The target is the HTH-type transcriptional repressor YtrA, from the Terrabacteria group.

Target sequence: MYVDFEAGIPIWMQLVDEFTRRIVSGAWAPGARVPSVRELAAELGVNPNTAQRALAELERRELCRTERTAGRFITDSAERVDALRIELAQLSADDYIRAARGLGLTHEQAQQLITSSWHSYDLNPEGR

Starting nanobody, numbered sequentially along its chain: EVQLVESGGGLVQAGGSLRLSCVASGILFDRGIMAWYRQPPGNERDWVATILYDIIVYADSVKGRFTVSRDNAKNTLYLQMNSLEPEDTATYYCWDGRNRIWGQGTLVTVSS

In silico complex, binder last:
């Protein structure tokens, strides 16, 4: 997978963002083995120390763990991954709430709009 | 459409302070990594600071003098600049990594 790194910004921070999105999307499923530092460095075209630092940050945030003889694994906690999804979505939810309230929608109207729109995406899962 | 608008630049004496704002217009879904950059006159754009979730990292040249913060209710990213030096003179830009967009910039001039 290609990651388009922005110049100047520490690459390890950009990797934390990328790896977090892999976890949230399920590309790195709960309990799955994380590719080795060497494999990630080769895949992404980065220094192994940079990949290691990004993985250490994921571990600090309890998104993965190192098992000494077995390697590194994504958290088994579906609850932790769901909490992360909600945290990332909260900013978008806040934006929606502000817009809906600004237009004068009631709580019920705002909820119904989400429900009807959600079902529309079920009919066209590839179109956003 | 998503746009970033920086403001708060101006003329300030060395040792002074300024607070820059970057206001996002439009609805930003899934706001990931954001950054401040600056472009000194006649030079290339340099990275200043980055924010990602609860993580903030600064360039060595501004560490301890500049502080980044975010106000989600106002869709605004801030750069508090203290102890300004003439070498901080630049046009300051906000960058959004999700949409890969830049603001128009705000000029900061630090006089000796």
């Amino acid at each position: 997978m290609y990651v388009d790194f922005e110049a100047g910004i520490p690459i390890w921070m950009q990797l934390v963002d990328e790896f977090t999105r892999r976890i949230v999307s399920g590309a790195w499923a709960p309990g799955a083995r994380v590719p080795s530092v060497r494999e990630l460095a080769a895949e992404l075209g980065v220094n192994p120390n940079t990949a290691q630092r990004a993985l250490a940050e994921l571990e600090r945030r309890e998104l993965c763990r190192t098992e000494r003889t077995a390697g590194r694994f994504i958290t088994d906690s579906a609850e932790r991954v769901d909490a992360l999804r909600i945290e990332l979505a909260q900013l978008s939810a806040d934006d929606y709430i502000r817009a809906a309230r600004g237009l004068g929608l009631t709580h019920e109207q705002a909820q119904q709009l989400i429900t009807s729109s959600w079902h529309s995406y079920d009919l066209n899962p590839e179109g956003r | 459409e998503v746009q970033l608008v920086e403001s708060g630049g101006g003329l300030v004496q060395a040792g002074g302070s300024l607070r820059l704002s970057c206001v996002a217009s439009g609805i930003l879904f899934d706001r990931g990594i954001m950054a401040w950059y600056r472009q000194p006159p006649g030079n290339e754009r340099d990275w200043v600071a980055t924010i990602l979730y609860d993580i903030i990292v600064y360039a060595d040249s501004v560490k301890g003098r500049f502080t980044v913060s975010r106000d989600n209710a106002k869709n605004t990213l801030y750069l508090q600049m203290n102890s300004l030096e003439p070498e901080d003179t630049a046009t300051y830009y906000c960058w959004d990594g999700r949409n890969r967009i830049w603001g128009q910039g705000t000029l900061v001039t630090v006089s000796s």

Nothing here is measured: all structures and effects on binding are computed predictions.

## Variant 1

With replacements L28I, D30G and A35I, the predicted interaction with the target is greatly weakened. Binder L28 and D30 in CDR1 only graze the target originally, whereas A35 rests against target I9. Isoleucine may crowd that spot, and glycine may loosen the loop, but the variant has no reliable placement to check either idea against.

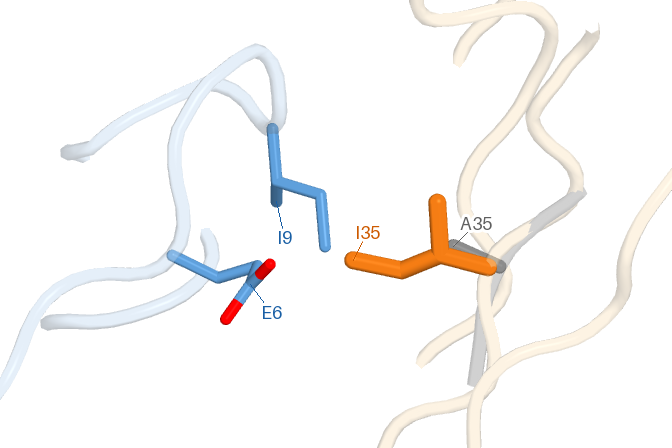
A35I near target E6 and I9, overlaid on the earlier pose, with the old side chain gray, the new one orange and target residues blue. Dashes in these pictures mark polar contacts in a single prediction; only those that persist from model to model count as bonds in the text.

## Variant 2

Together, I27L, L28I and Y53W appear inconsequential for predicted binding. In CDR2, the binder trades Y53's hydrogen bond to target D17 for tryptophan packing against V16 and T20, still touching R61. Binder I28 gains backbone hydrogen bonding with target S92, while L27 stays peripheral. Gains and losses may cancel, and the starting design stays.

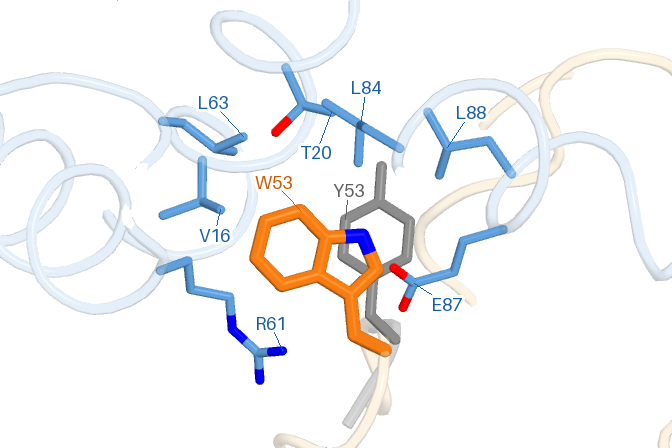
Y53W with target V16, T20, R61 and L88.

## Variant 3

The combination of L28Y, T50D and L52W presumably makes the binder far inferior to the best design so far, and no dependable complex emerges. In CDR2, the original T50 touches target I9 and M13, and L52 touches M13, V16 and D17. A charge and a bulky ring could both be awkward on this mostly hydrophobic patch.

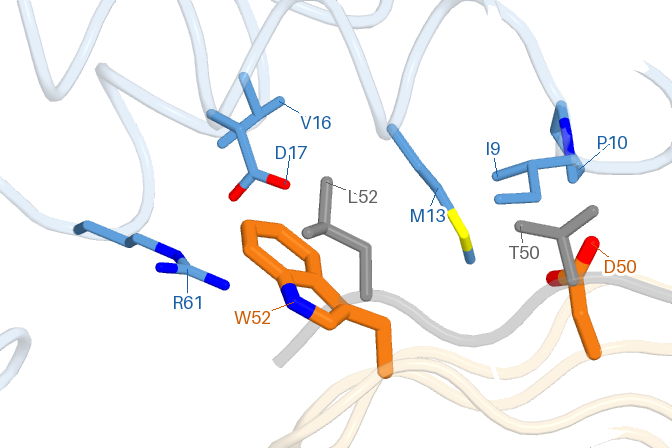
L52W and T50D with target I9, M13, V16 and D17.

## Variant 4

The binder is modified through I33T and D54Y, and its predicted affinity falls sharply, leaving its position uncertain. Threonine offers less nonpolar surface than binder I33, which lies against target M13 and Q14. Tyrosine cannot reproduce binder D54's salt bridge to target R60. Either loss could matter.

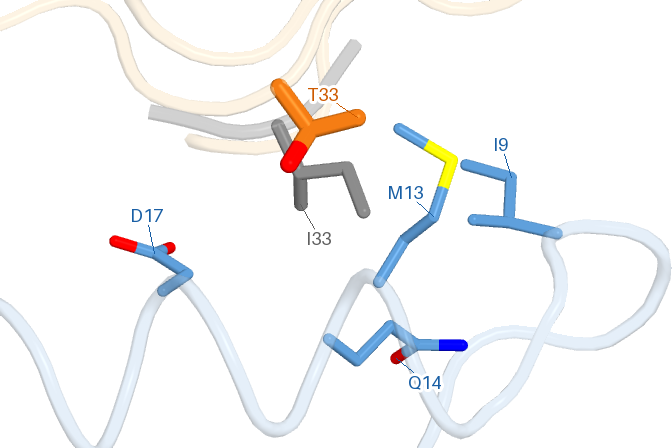
I33T with target I9, M13, Q14 and D17.

## Variant 5

Following F29Y, I33H and T50E, modelled binding is greatly reduced. Binder F29 originally contacts target S92, while I33 and T50 flank target M13. With no trustworthy pose the new contacts are unknown, but surrounding a methionine with polar and charged groups is plausibly costly.

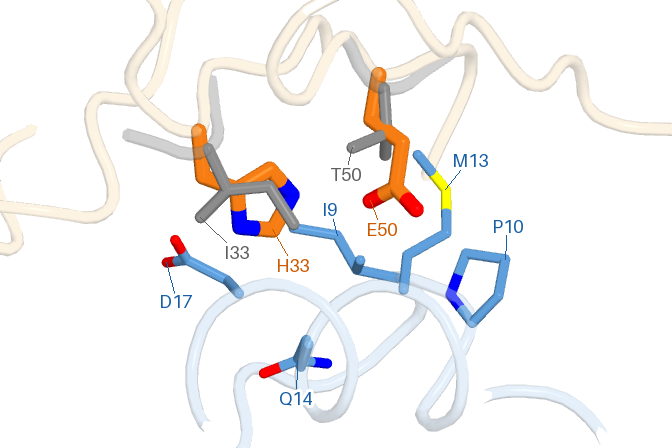
I33H and T50E overlaid on the earlier pose, near target I9, M13 and Q14.

## Variant 6

Carrying Y53H and D54S, the binder is predicted to underperform the best design so far by a wide margin, without settling on the target. Binder Y53 normally hydrogen-bonds to target D17 and leans on R61 and L88. The smaller histidine may cover less of that surface, and serine removes the charge that pairs with target R60.

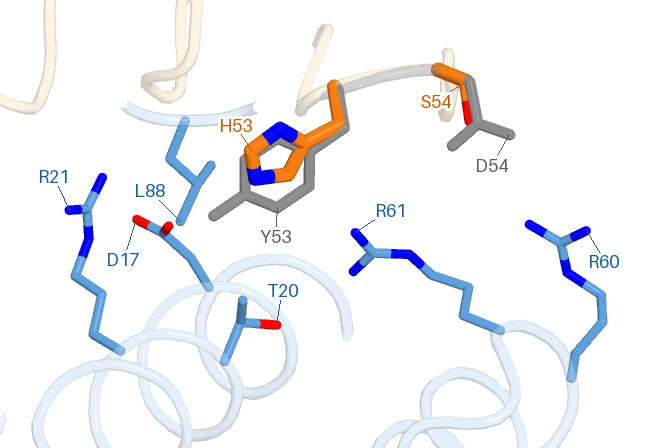
Y53H and D54S overlaid on the earlier pose, near target D17, R60, R61 and L88.

## Variant 7

In the R31Y, Y53S and I55L variant, the predicted interaction is weakened. The binder shifts, and its residue 31 moves from target L91 to T20, L84 and L88. Binder L55 keeps target E57 and exchanges M13 for W12. Serine 53 only brushes target R61, so losing the ring and its hydrogen bond may outweigh the new packing.

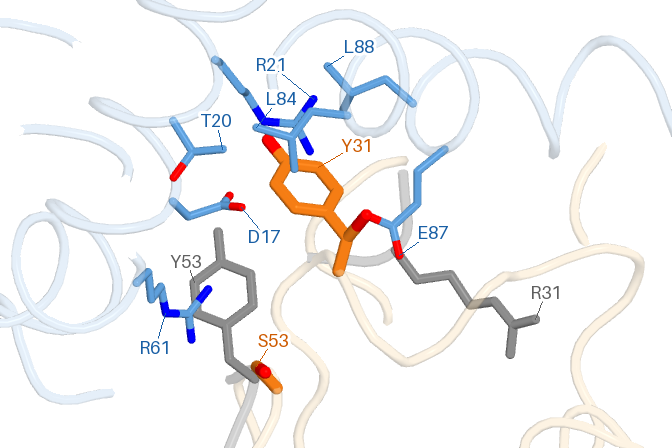
R31Y and Y53S near target D17, T20, R61, L84 and L88, with the old binder overlaid on the new pose.

## Variant 8

The pair V57E and G97N appears beneficial to predicted binding. Binder E57 retains valine's contacts with target W12 and M13, probably through the nonpolar part of its side chain. In CDR3, N97 lightly touches target E6, I9 and Q14, where glycine has no steady contact. Binder D54 also gains a salt bridge to target R61. Neither replacement is isolated, and both carry forward.

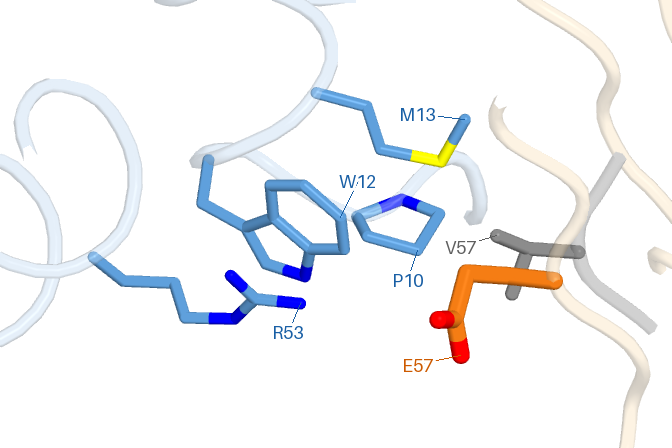
V57E with target P10, W12, M13 and R53.

## Variant 9

Adding L52Y, I55L and R100D presumably leaves the binder far inferior to the best design so far, with no credible docking. In CDR3, binder R100 forms salt bridges with target D4 and E6, which aspartate would be expected to repel. Tyrosine may also fit poorly in leucine's place beside target M13 and V16.

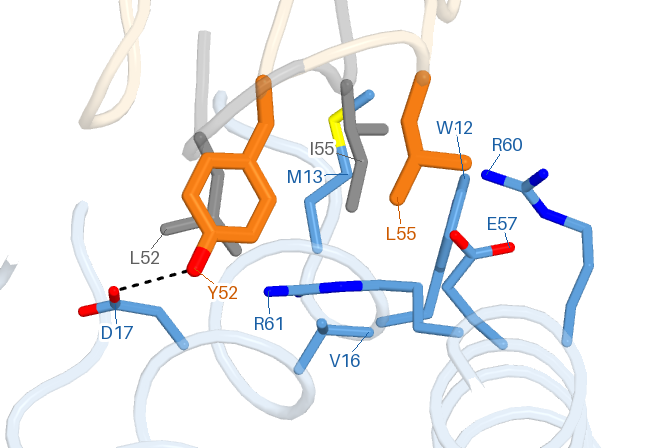
I55L and L52Y with target W12, M13, V16 and E57.

## Variant 10

With L52M and R98F, the binder's computed affinity drops steeply. Methionine keeps target M13 and V16 but loses D17, and binder D54 loses its bridge to target R61. Replacing binder R98 removes a like-charge encounter with target R21 and brings phenylalanine against L91. That looks favorable, so the contacts do not readily explain so large a drop.

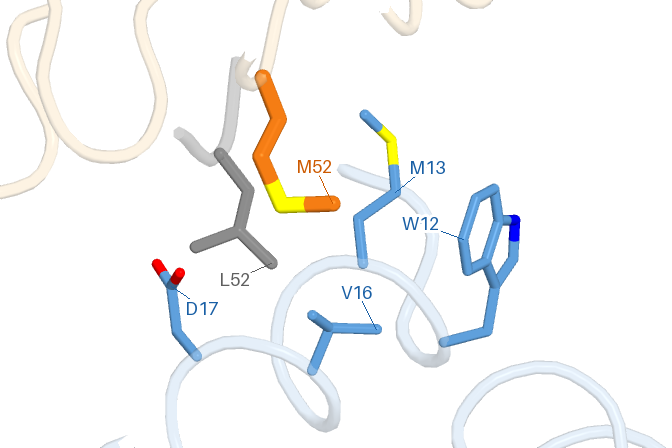
L52M with target W12, M13, V16 and D17.

## Variant 11

After F29S, R98F and N99R, predicted binding is enhanced. Binder F98 again meets target L91 instead of placing a positive charge by R21. Binder R99 forms a salt bridge with target D95, where asparagine has no stable partner, and the small S29 sits closer against L91. Better matching of charge and nonpolar surface may explain the gain, and all three replacements are kept.

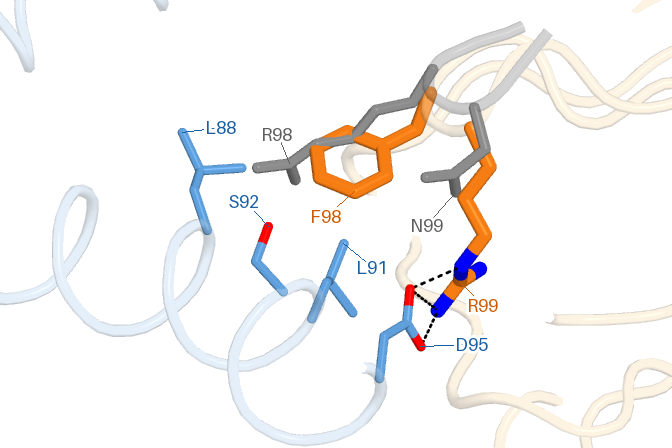
R98F and N99R near target L91 and D95, with the old binder overlaid on the new pose.

## Variant 12

Bearing L28N, T50S and L52M, the binder is expected to bind far less well than the best design so far. Binder N28 makes only glancing contacts. Serine 50 lacks threonine's methyl group and loses target I9, while M52 adds W12 to M13 and V16. Both L52M variants fare badly, which casts suspicion on the flexible methionine without isolating it.

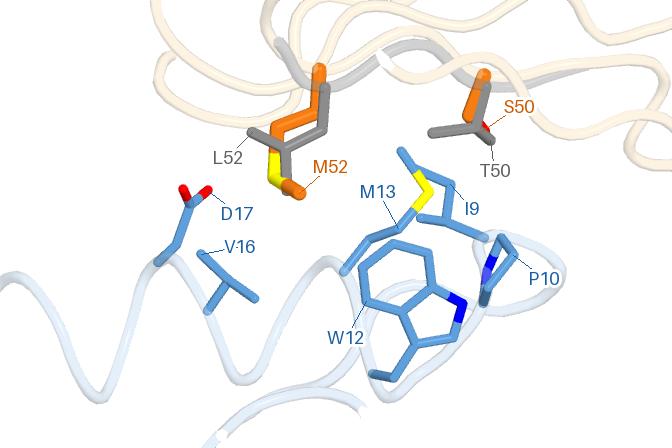
L52M and T50S with target I9, W12, M13 and V16.

## Variant 13

In the I33P and T50D variant, the modelled interaction is much weaker and its geometry unresolved. Binder I33 by now spans target I9, M13, Q14 and D17. Proline would shorten that reach and could distort the backbone, while aspartate again puts a charge beside target I9 and M13.

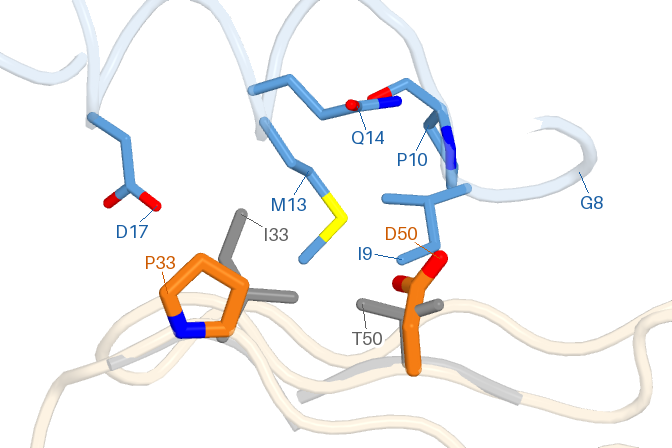
I33P and T50D overlaid on the earlier pose, near target I9, M13, Q14 and D17.

## Variant 14

Collectively, G26F, T50F and D54E appear highly detrimental to predicted binding, and yield no convincing complex. Binder G26 skims target D94 and D95, and T50 lies against I9 and M13, so a ring may be too large at either site. Glutamate keeps binder D54's charge but could misalign its bridges to target R60 and R61.

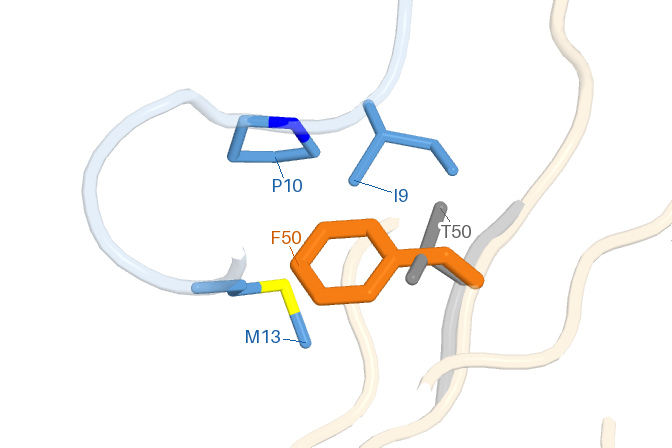
T50F overlaid on the earlier pose, near target I9, P10 and M13.

## Variant 15

Introducing R31S, I33M and I55L presumably makes the binder superior to the best design so far. Binder S31 gives up a salt bridge to target E87 but still touches E87 and L88. Binder M33 keeps target I9, M13 and Q14 while releasing D17, and L55 adds V16 to its contacts with target W12 and E57. Better nonpolar fit may be responsible, although I55L also occurs in two poorer variants. All three carry forward.

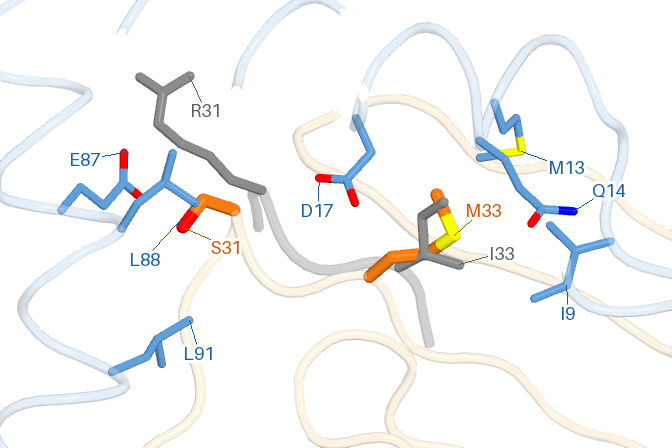
I33M and R31S with target I9, M13, Q14, E87 and L88.

## Variant 16

When the binder takes T50R, Y53E and R100Y, its predicted affinity falls a long way and its placement becomes unreliable. Arginine brings bulk and charge beside target I9 and M13, glutamate removes the ring contacting target R61 and L84, and tyrosine cannot form salt bridges with target D4 and E6. Any of these could contribute.

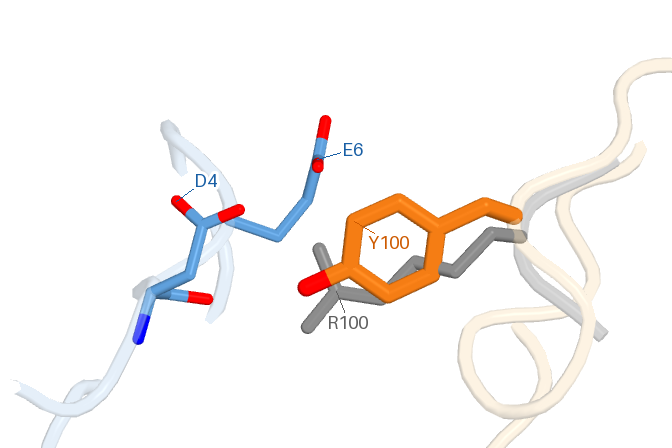
R100Y overlaid on the earlier pose, near target D4 and E6.

## The resulting design

The best design overall is variant 15, which combines F29S, R31S, I33M, I55L, V57E, G97N, R98F and N99R. It is predicted to bind far better than the starting nanobody, with a confidently modelled interface.

Final sequence: EVQLVESGGGLVQAGGSLRLSCVASGILSDSGMMAWYRQPPGNERDWVATILYDLIEYADSVKGRFTVSRDNAKNTLYLQMNSLEPEDTATYYCWDNFRRIWGQGTLVTVSS

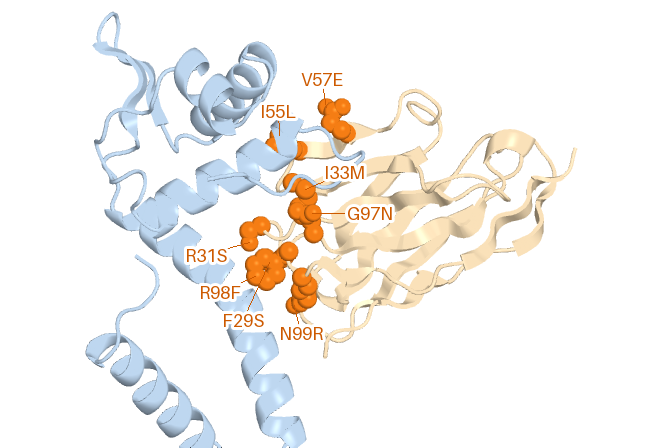
The final complex, with the target pale blue, the binder pale orange and side chains differing from the start as orange spheres.

The predictions favor a close, largely nonpolar fit around target I9, P10, W12, M13 and V16. The binder supplies it with methionine or isoleucine at 33, small A35 and T50, and aliphatic residues at 52 and 55, while glutamate is accommodated at 57. Framework W47 adds packing, and Y37 hydrogen-bonds to the backbone of target A7.

Around that patch, the predictions favor complementary charges: binder D54 against target R60, R100 against D4 and E6, and R99 against D95. They also favor a large aromatic at binder 53, beside target R61, and accept serines at 29 and 31 and phenylalanine at 98 along the helix bearing target L88 and L91.

The changes to avoid are charge or bulk at binder 50, polar residues or proline at 33, and loss of the ring at 53. Every variant that replaces binder T50, L52, D54 or R100 is predicted to bind far worse, even with conservative substitutions. Because replacements always come in groups, these preferences remain inferences about individual positions.